# Fitting a minibinder to a LytR/AlgR response regulator

How does a small protein hold on to a surface where greasy side chains lie among charged ones? Covering leucine and isoleucine sheds water, but burying a nearby carboxylate is costly unless it finds a partner. That was the problem posed by our target, a LytR/AlgR family response regulator from Ruminococcus bicirculans.

The target sequence: MIRVAICDDDKHMQESLSKYLLDYSIQCDREIDHAEFDTCEELMDEYLKGNSFDVILLDIEFKNNDEKQMNGIELGKRLRGLYANDNTAIVYVTSYGEYAIDSIKIRPYDYIKKPITYERIVEFFETYYLDQAKRKKGV

The starting minibinder, 64 residues long: SRYSYGEAKRMIKRLYRRLKRLGASKDAQIAELEALAEELIRQGAEEPKKIMMVYESYAKKIRQ

Predicted starting complex, target first:
């Protein structure tokens, strides 16, 4: 079973990703559960409660331009700083492909450019499962 | 609520596996899964939209 967090303030995006994850899980017989978060602070709060995720699908820029709100880059930096042994796959899902340089220190697992498709989600997870199998063999 | 989403999802999956092992027709499998999803929602299960999506995804898999 892998746990996936979806962190995006766009409800239509949350619904699309939720549908793709569920369809992928059932069609390909993968054990996946997911949760949706409207803000980076809400996801951070789950980690502070002692909960964690295997994969985070994370928007970089939220529509709210409030300078006090944590963006996806800040969340990634905070998770890496506070949870040194955390192997969470951080995946940025965004319209802003050119922000990849700002995330280099986070070592994101992947970038997915919007608009997102079911086929791209399948491609990501099939690669992810292959990588997990390799890590078990190589360790 | 009476059922968490996780419990409802597991119940639907168990029924799918059982119906497949029994060799039920595609139409019978879809009808039984739909009935379970609707009953779970009527009993107050969490996340009724997601429960229906679970049923619909299994129905799609069966029809293929």
């Amino acid at each position: 079973m892998i746990r996936v967090a979806i962190c995006d303030d766009d409800k239509h995006m949350q619904e699309s990703l939720s549908k793709y994850l569920l369809d992928y899980s059932i069609q390909c017989d993968r054990e996946i559960d997911h949760a949706e978060f409207d803000t980076c602070e809400e996801l951070m709060d789950e980690y502070l409660k002692g909960n964690s995720f295997d994969v985070i699908l994370l928007d970089i820029e939220f529509k709210n331009n409030d300078e006090k709100q944590m963006n996806g880059i800040e969340l990634g930096k905070r998770l890496r700083g506070l949870y040194a042994n955390d192997n969470t796959a951080i995946v940025y899902v965004t319209s802003y492909g050119e922000y990849a340089i700002d995330s280099i220190k986070i070592r994101p697992y992947d970038y997915i450019k919007k608009p997102i498709t079911y086929e791209r989600i399948v491609e990501f997870f099939e690669t992810y499962y292959l990588d997990q199998a390799k890590r078990k063999k190589g360790v | 609520s009476r059922y968490s989403y996780g419990e409802a999802k597991r119940m639907i999956k168990r029924l799918y596996r059982r119906l497949k092992r029994l060799g039920a027709s595609k139409d019978a499998q879809i009808a039984e899964l739909e009935a379970l999803a609707e009953e779970l929602i009527r009993q107050g299960a969490e996340e009724p939209k997601k429960i229906m999506m679970v049923y619909e995804s299994y129905a799609k898999k069966i029809r293929q």

All the structures and binding effects here were computed, and none was measured. Each design was made from the best so far, the reference, and compared with it. Changes were always in the binder, and the partners named for them belong to the target.

## The third helix and the acidic edge

We began with R10N, E47R, K50L and M53H. The binder's Arg10 and Glu47 had no lasting partners, Lys50 touched the target's His34 and Glu36, and Met53 lay against Lys19 and Leu22. Put simply, the set was predicted to make the binder stick more tightly, and it became the reference. Arg47 took over the salt bridge to Glu36, Leu50 covered Leu22, and His53 added a hydrogen bond to Asp23. Charge and grease seemed better sorted, though no single change could claim the credit.

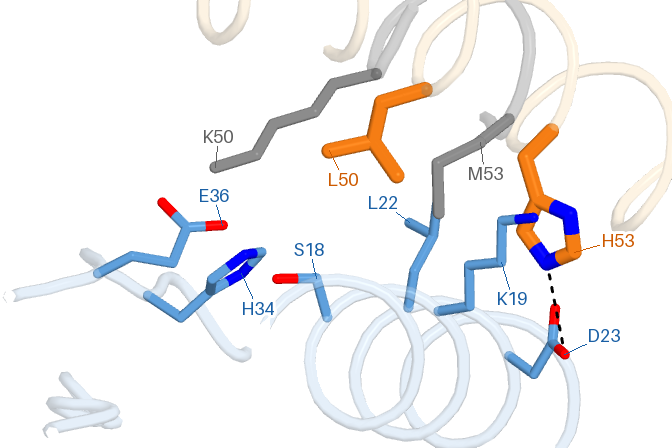
M53H and K50L near the target's Lys19, Leu22, Asp23, His34 and Glu36, with old side chains gray, new ones orange and target residues blue. In every panel, a dashed line is a polar contact in that particular model; the description keeps to bonds found in a majority of the models.

Next came K13E, at a first-helix lysine paired with the target's Glu31. So, variant versus reference: the variant was expected to bind more weakly. Glu13 found no partner, and the binder's Lys9 lost its hydrogen bond to the Ile32 backbone. An acid facing an acid was the likely trouble.

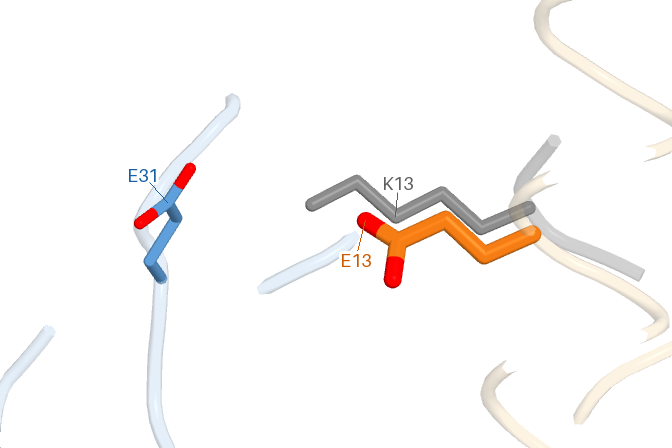
K13E beside the target's Glu31.

Then we had Y5F, R47S and S57N. Tyr5 grazed Leu22, Arg47 paired with Glu36, and Ser57 hydrogen-bonded to Asp23 and Gln27 while resting on Ile26. In our computational screen, the trio was predicted to weaken binding greatly. No reliable pose emerged, although losing a salt bridge and enlarging a closely surrounded serine were both plausible causes.

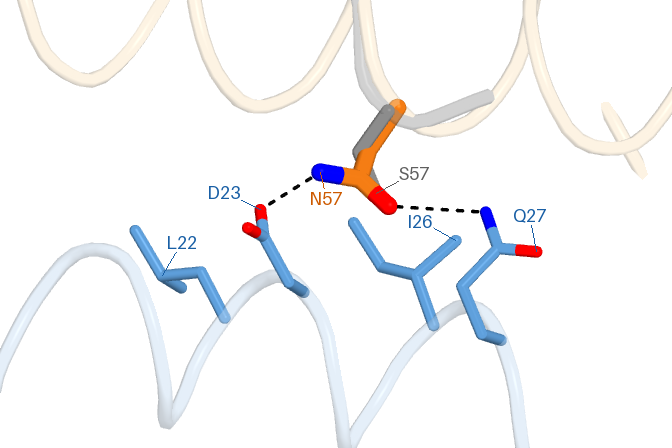
S57N among the target's Leu22, Asp23, Ile26 and Gln27.

## Around the target's Leu22 and Ile26

Y5F by itself removed just a hydroxyl from the ring that brushed Leu22. The modelled binder stuck more tightly, and this became the reference. Phe5 now rested properly on Leu22, probably because a wholly nonpolar ring suited that neighbor. Suspicion for the previous result therefore shifted to R47S and S57N.

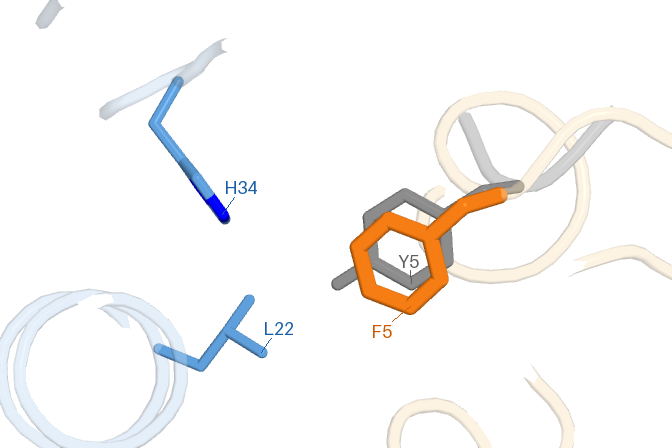
Y5F near the target's Leu22 and His34.

The next design combined F5V, K13Y and Y58L, where the old residues met Leu22, Glu31 and Ile26, respectively. Against the reference, it was predicted to bind far more weakly. Tyr13 and Leu58 both touched Ile26, and the binder's Lys9 reached Leu22, but Val5 touched nothing steadily and position 13 lost its salt bridge. Apparently the new packing could not repay those losses.

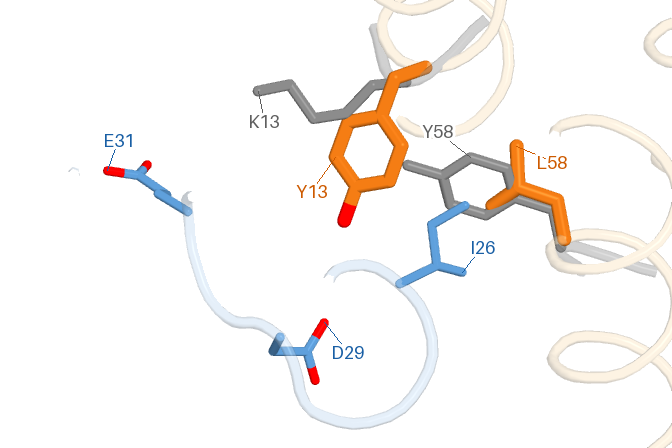
K13Y and Y58L with the target's Ile26, Asp29 and Glu31.

F5Y, R47E and H53N altered the ring on Leu22, the arginine at Glu36, and the histidine against Lys19 and Asp23. The calculations pointed to much weaker binding. There was no trustworthy pose to inspect, but the restored hydroxyl, reversed charge and smaller residue 53 could each have contributed.

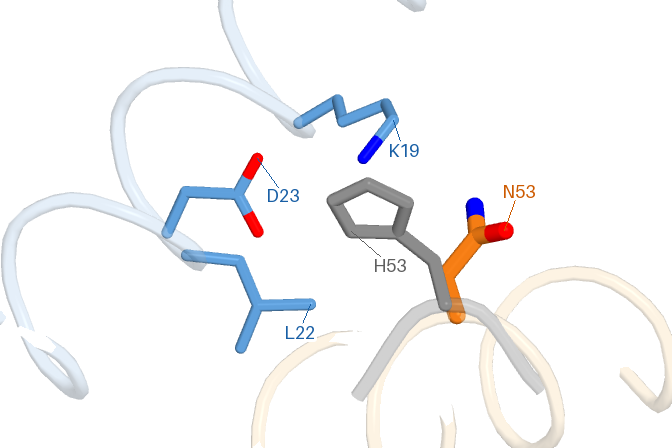
H53N beside the target's Lys19, Leu22 and Asp23.

## Charged partners along the helices

R42A, K60R and K61R followed. Arg42 and Lys60 had no steady partners in the reference, while Lys61 touched Ile26, hydrogen-bonded to its backbone and paired with Asp29. Put simply, the predicted grip tightened, and all three changes were carried forward. Arg60 formed a salt bridge with Asp23, perhaps through its longer reach. Arg61 kept the polar contacts but not the packing, and Ala42 stayed clear of the target.

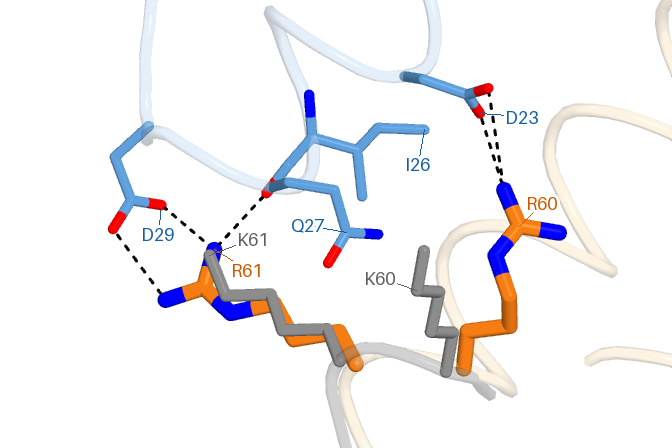
K61R and K60R with the target's Asp23, Ile26, Gln27 and Asp29.

Now consider N10R, H53Y and R61K. Asn10 had no partner, His53 touched Lys19, Leu22 and Asp23, and Arg61 held Asp29 and the Ile26 backbone. Beside the reference, this variant was computed to bind more weakly. Tyr53 packed but lacked the hydrogen bond to Asp23, Lys61 traded Asp29 for packing on Ile26, and Arg10 only skimmed Asp33. The missing polar contacts may have mattered.

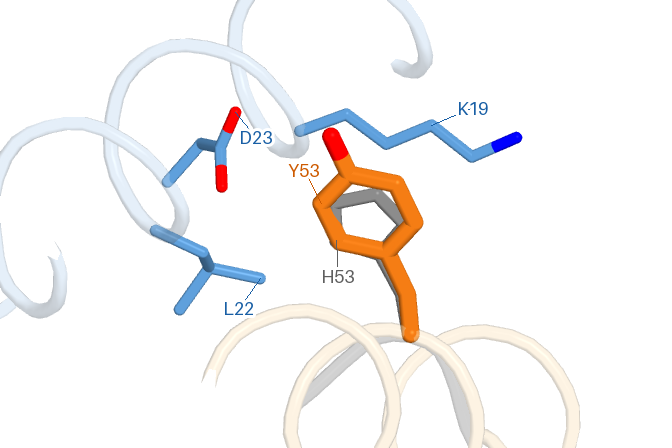
H53Y near the target's Lys19, Leu22 and Asp23.

K9N and L50V shortened two side chains: Lys9 reached Asp33 and the Ile32 backbone, and Leu50 lay on Ser18 and Lys19. Our screen predicted a large loss of binding. The complex had no dependable pose. Asparagine lacked lysine's charge and valine lacked leucine's reach, and either might have been responsible.

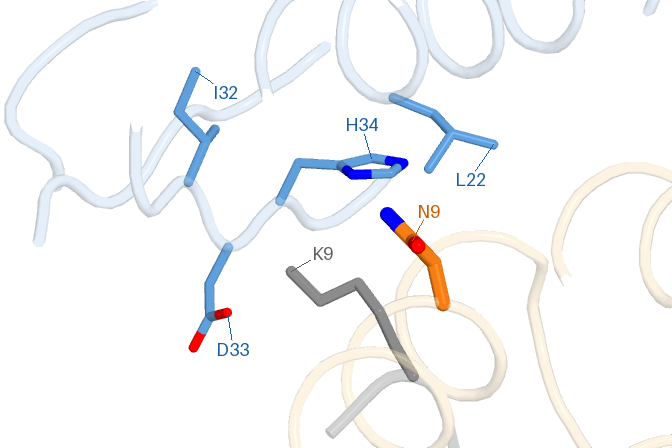
K9N with the target's Leu22, Ile32, Asp33 and His34.

L50K, H53M, R60K and R61K restored starting residues at positions touching Ser18, Lys19, Leu22, Asp23, Ile26 and Asp29. The binder was expected to stick less tightly. Lys50 regained His34 and Glu36, but Met53 could not hydrogen-bond to Asp23, and Lys60, although paired with Asp23, sat near the like-charged Lys19. The binder's Arg17 also lost its bridge to Glu31. The cost may have been shared.

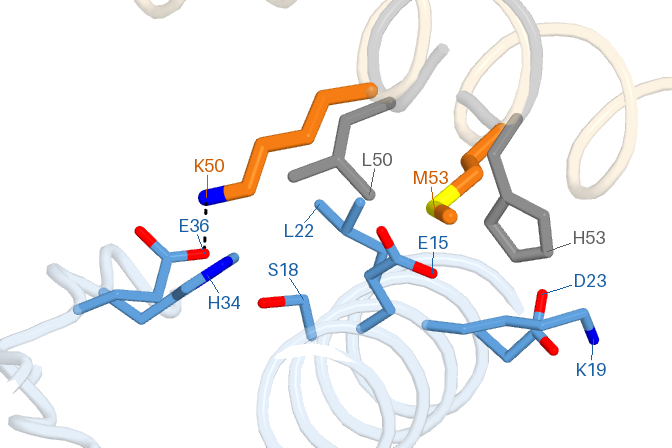
L50K and H53M with target residues including Lys19, Leu22, Asp23, His34 and Glu36.

## The middle of the interface

V54I and S57Y enlarged the valine on Leu22 and the serine among Asp23, Ile26 and Gln27. Compared with the reference, predicted binding was far weaker. No convincing pose remained, which suggested that there was little spare room where the helices met.

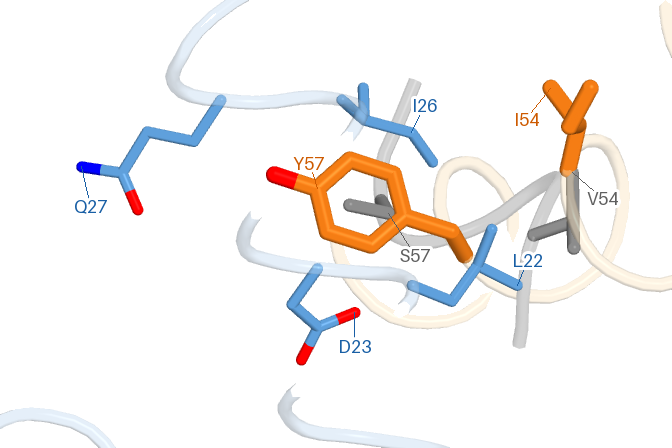
S57Y and V54I with the target's Leu22, Asp23, Ile26 and Gln27.

V54L and S57K revisited those positions, together with K13E and R47E at the partners of Glu31 and Glu36. The screen predicted sharply weakened binding. The pose was again uncertain. Crowding and charge repulsion were both likely, and this design could not separate them.

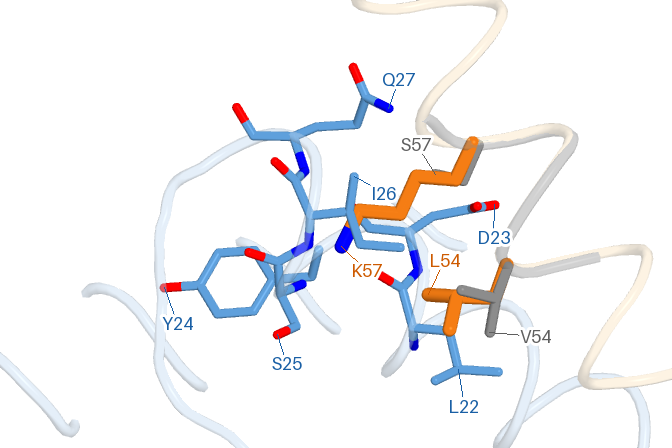
S57K and V54L near the target's Leu22, Asp23, Ile26 and Gln27, with the variant laid onto the earlier design's pose.

F5Y, K9Y and R61G replaced the ring on Leu22 and the basic residues holding Asp33, Asp29 and nearby backbone. In the model, the binder stuck far less tightly. It had no credible pose, perhaps because charged anchors on both helices had gone along with the nonpolar ring.

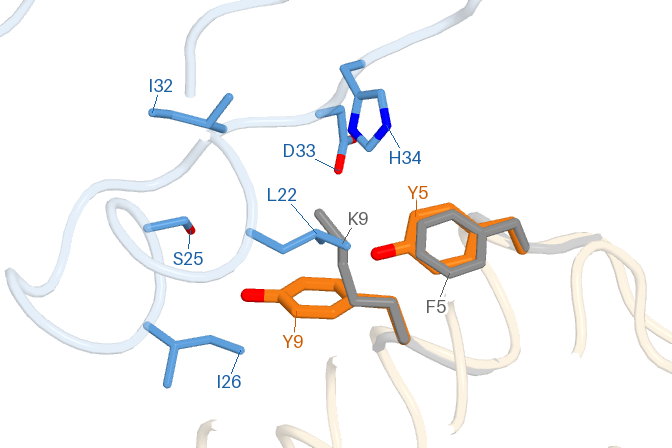
K9Y and F5Y near the target's Leu22, Ile32, Asp33 and His34, with the variant laid onto the earlier design's pose.

H53Y then appeared alone, replacing the histidine that touched Lys19 and Leu22 and hydrogen-bonded to Asp23. Versus the reference, it was predicted to bind much more weakly. This time Tyr53 kept the hydrogen bond but lost Leu22. The contacts did not explain so large a drop, though in neither design did tyrosine do everything histidine had, hinting at a poor fit for the larger ring.

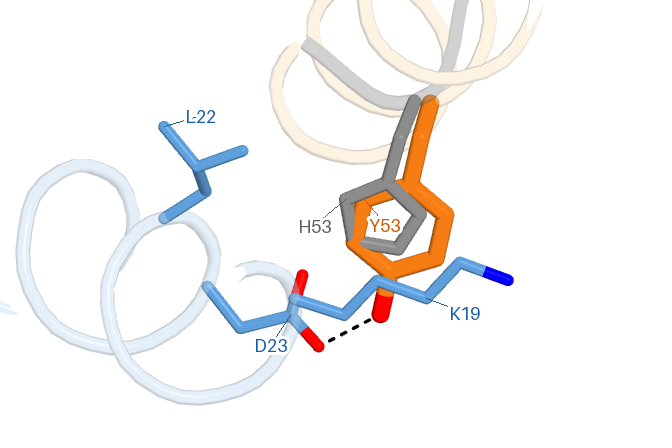
H53Y against the target's Lys19, Leu22 and Asp23.

## The ends of the third helix

A8G and R61K changed an alanine with no steady target contact and the arginine at Asp29 and the Ile26 backbone. Our screen predicted stronger binding, and the pair entered the reference. Lys61 kept both polar contacts and also packed on Ile26, a plausible source of the gain. Gly8 made no contact, but an indirect effect could not be excluded.

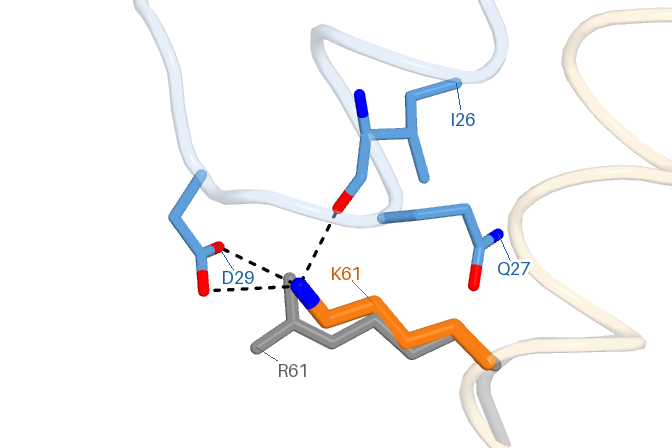
R61K with the target's Ile26, Gln27 and Asp29.

R47E and L50Y changed the partner of Glu36 and the leucine lying across Ser18, Lys19 and Leu22. Put simply, the predicted hold became far weaker. The binder shifted: Glu47 had no partner, Tyr50 kept only Leu22, and the binder's Arg2, Tyr3 and Ser4 met the target's strand from His34 to Glu36. Repulsion and bulk may have forced that rearrangement.

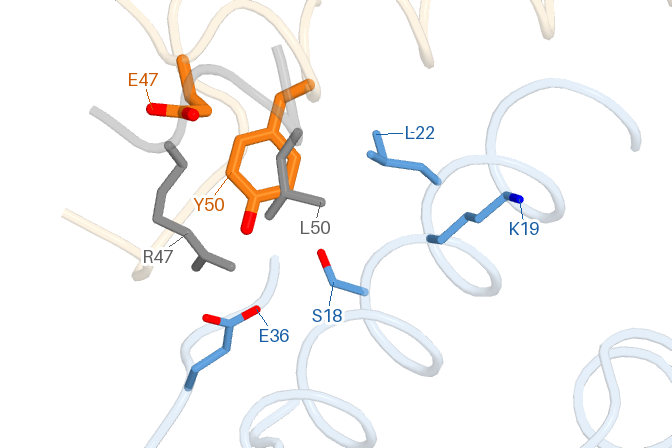
L50Y and R47E with the target's Ser18, Lys19, Leu22 and Glu36.

R60N and K61L removed the charges paired with Asp23 and Asp29. So, against the reference, this variant was expected to bind far more weakly. The pose moved, leaving Asn60 without a partner and Leu61 on the target's Gly97, while the binder's Ser57 and Gln64 lost their hydrogen bonds to Gln27. Those charges had probably helped to position the helix.

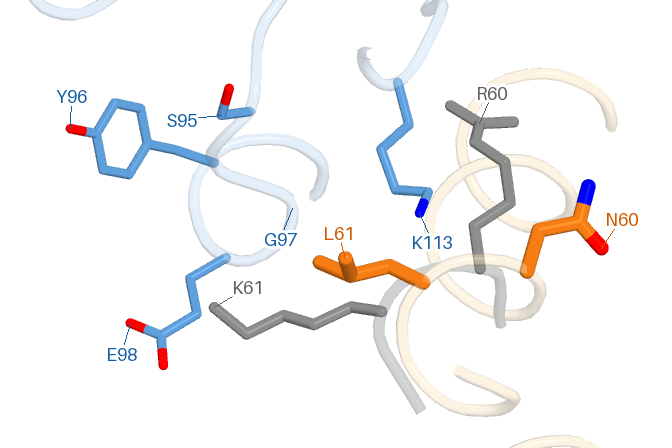
K61L and R60N near the target's Tyr96, Gly97 and Glu98, with the old binder laid onto the new pose.

## What this surface favored

The best design overall carried Y5F, A8G, R10N, R42A, E47R, K50L, M53H and K60R. It had a confidently modelled interface and was predicted to bind far better than the start.

Its sequence: SRYSFGEGKNMIKRLYRRLKRLGASKDAQIAELEALAEELIAQGAERPKLIMHVYESYARKIRQ

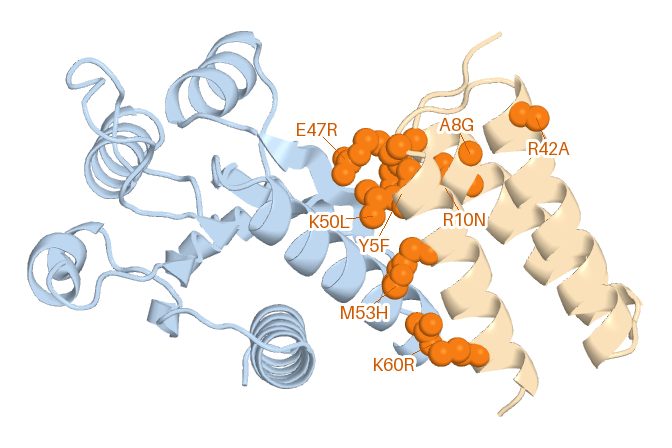
The final complex, with the target pale blue, the binder pale orange and side chains that differ from the start as orange spheres.

The predictions favored nonpolar cover for the target's Leu22 and Ile26, supplied by the binder's Phe5, Leu50, Val54 and Tyr58. Beside these, they favored compact hydrogen-bonding side chains: His53 for Asp23, and Ser57 for Asp23 and Gln27. Around the rim they favored positive charge, with Lys9 at Asp33, Lys13 and Arg17 at Glu31, Arg47 at Glu36, Arg60 at Asp23 and Lys61 at Asp29.

Single changes argued against tyrosine at binder positions 5 and 53 and glutamate at 13. Combined changes warned, less specifically, against an acid at 47, extra bulk at 50, 54 or 57, and removing charge at 9, 60 or 61. On these predictions, the target wanted a closely fitted center, ringed by basic side chains long enough to reach its acids.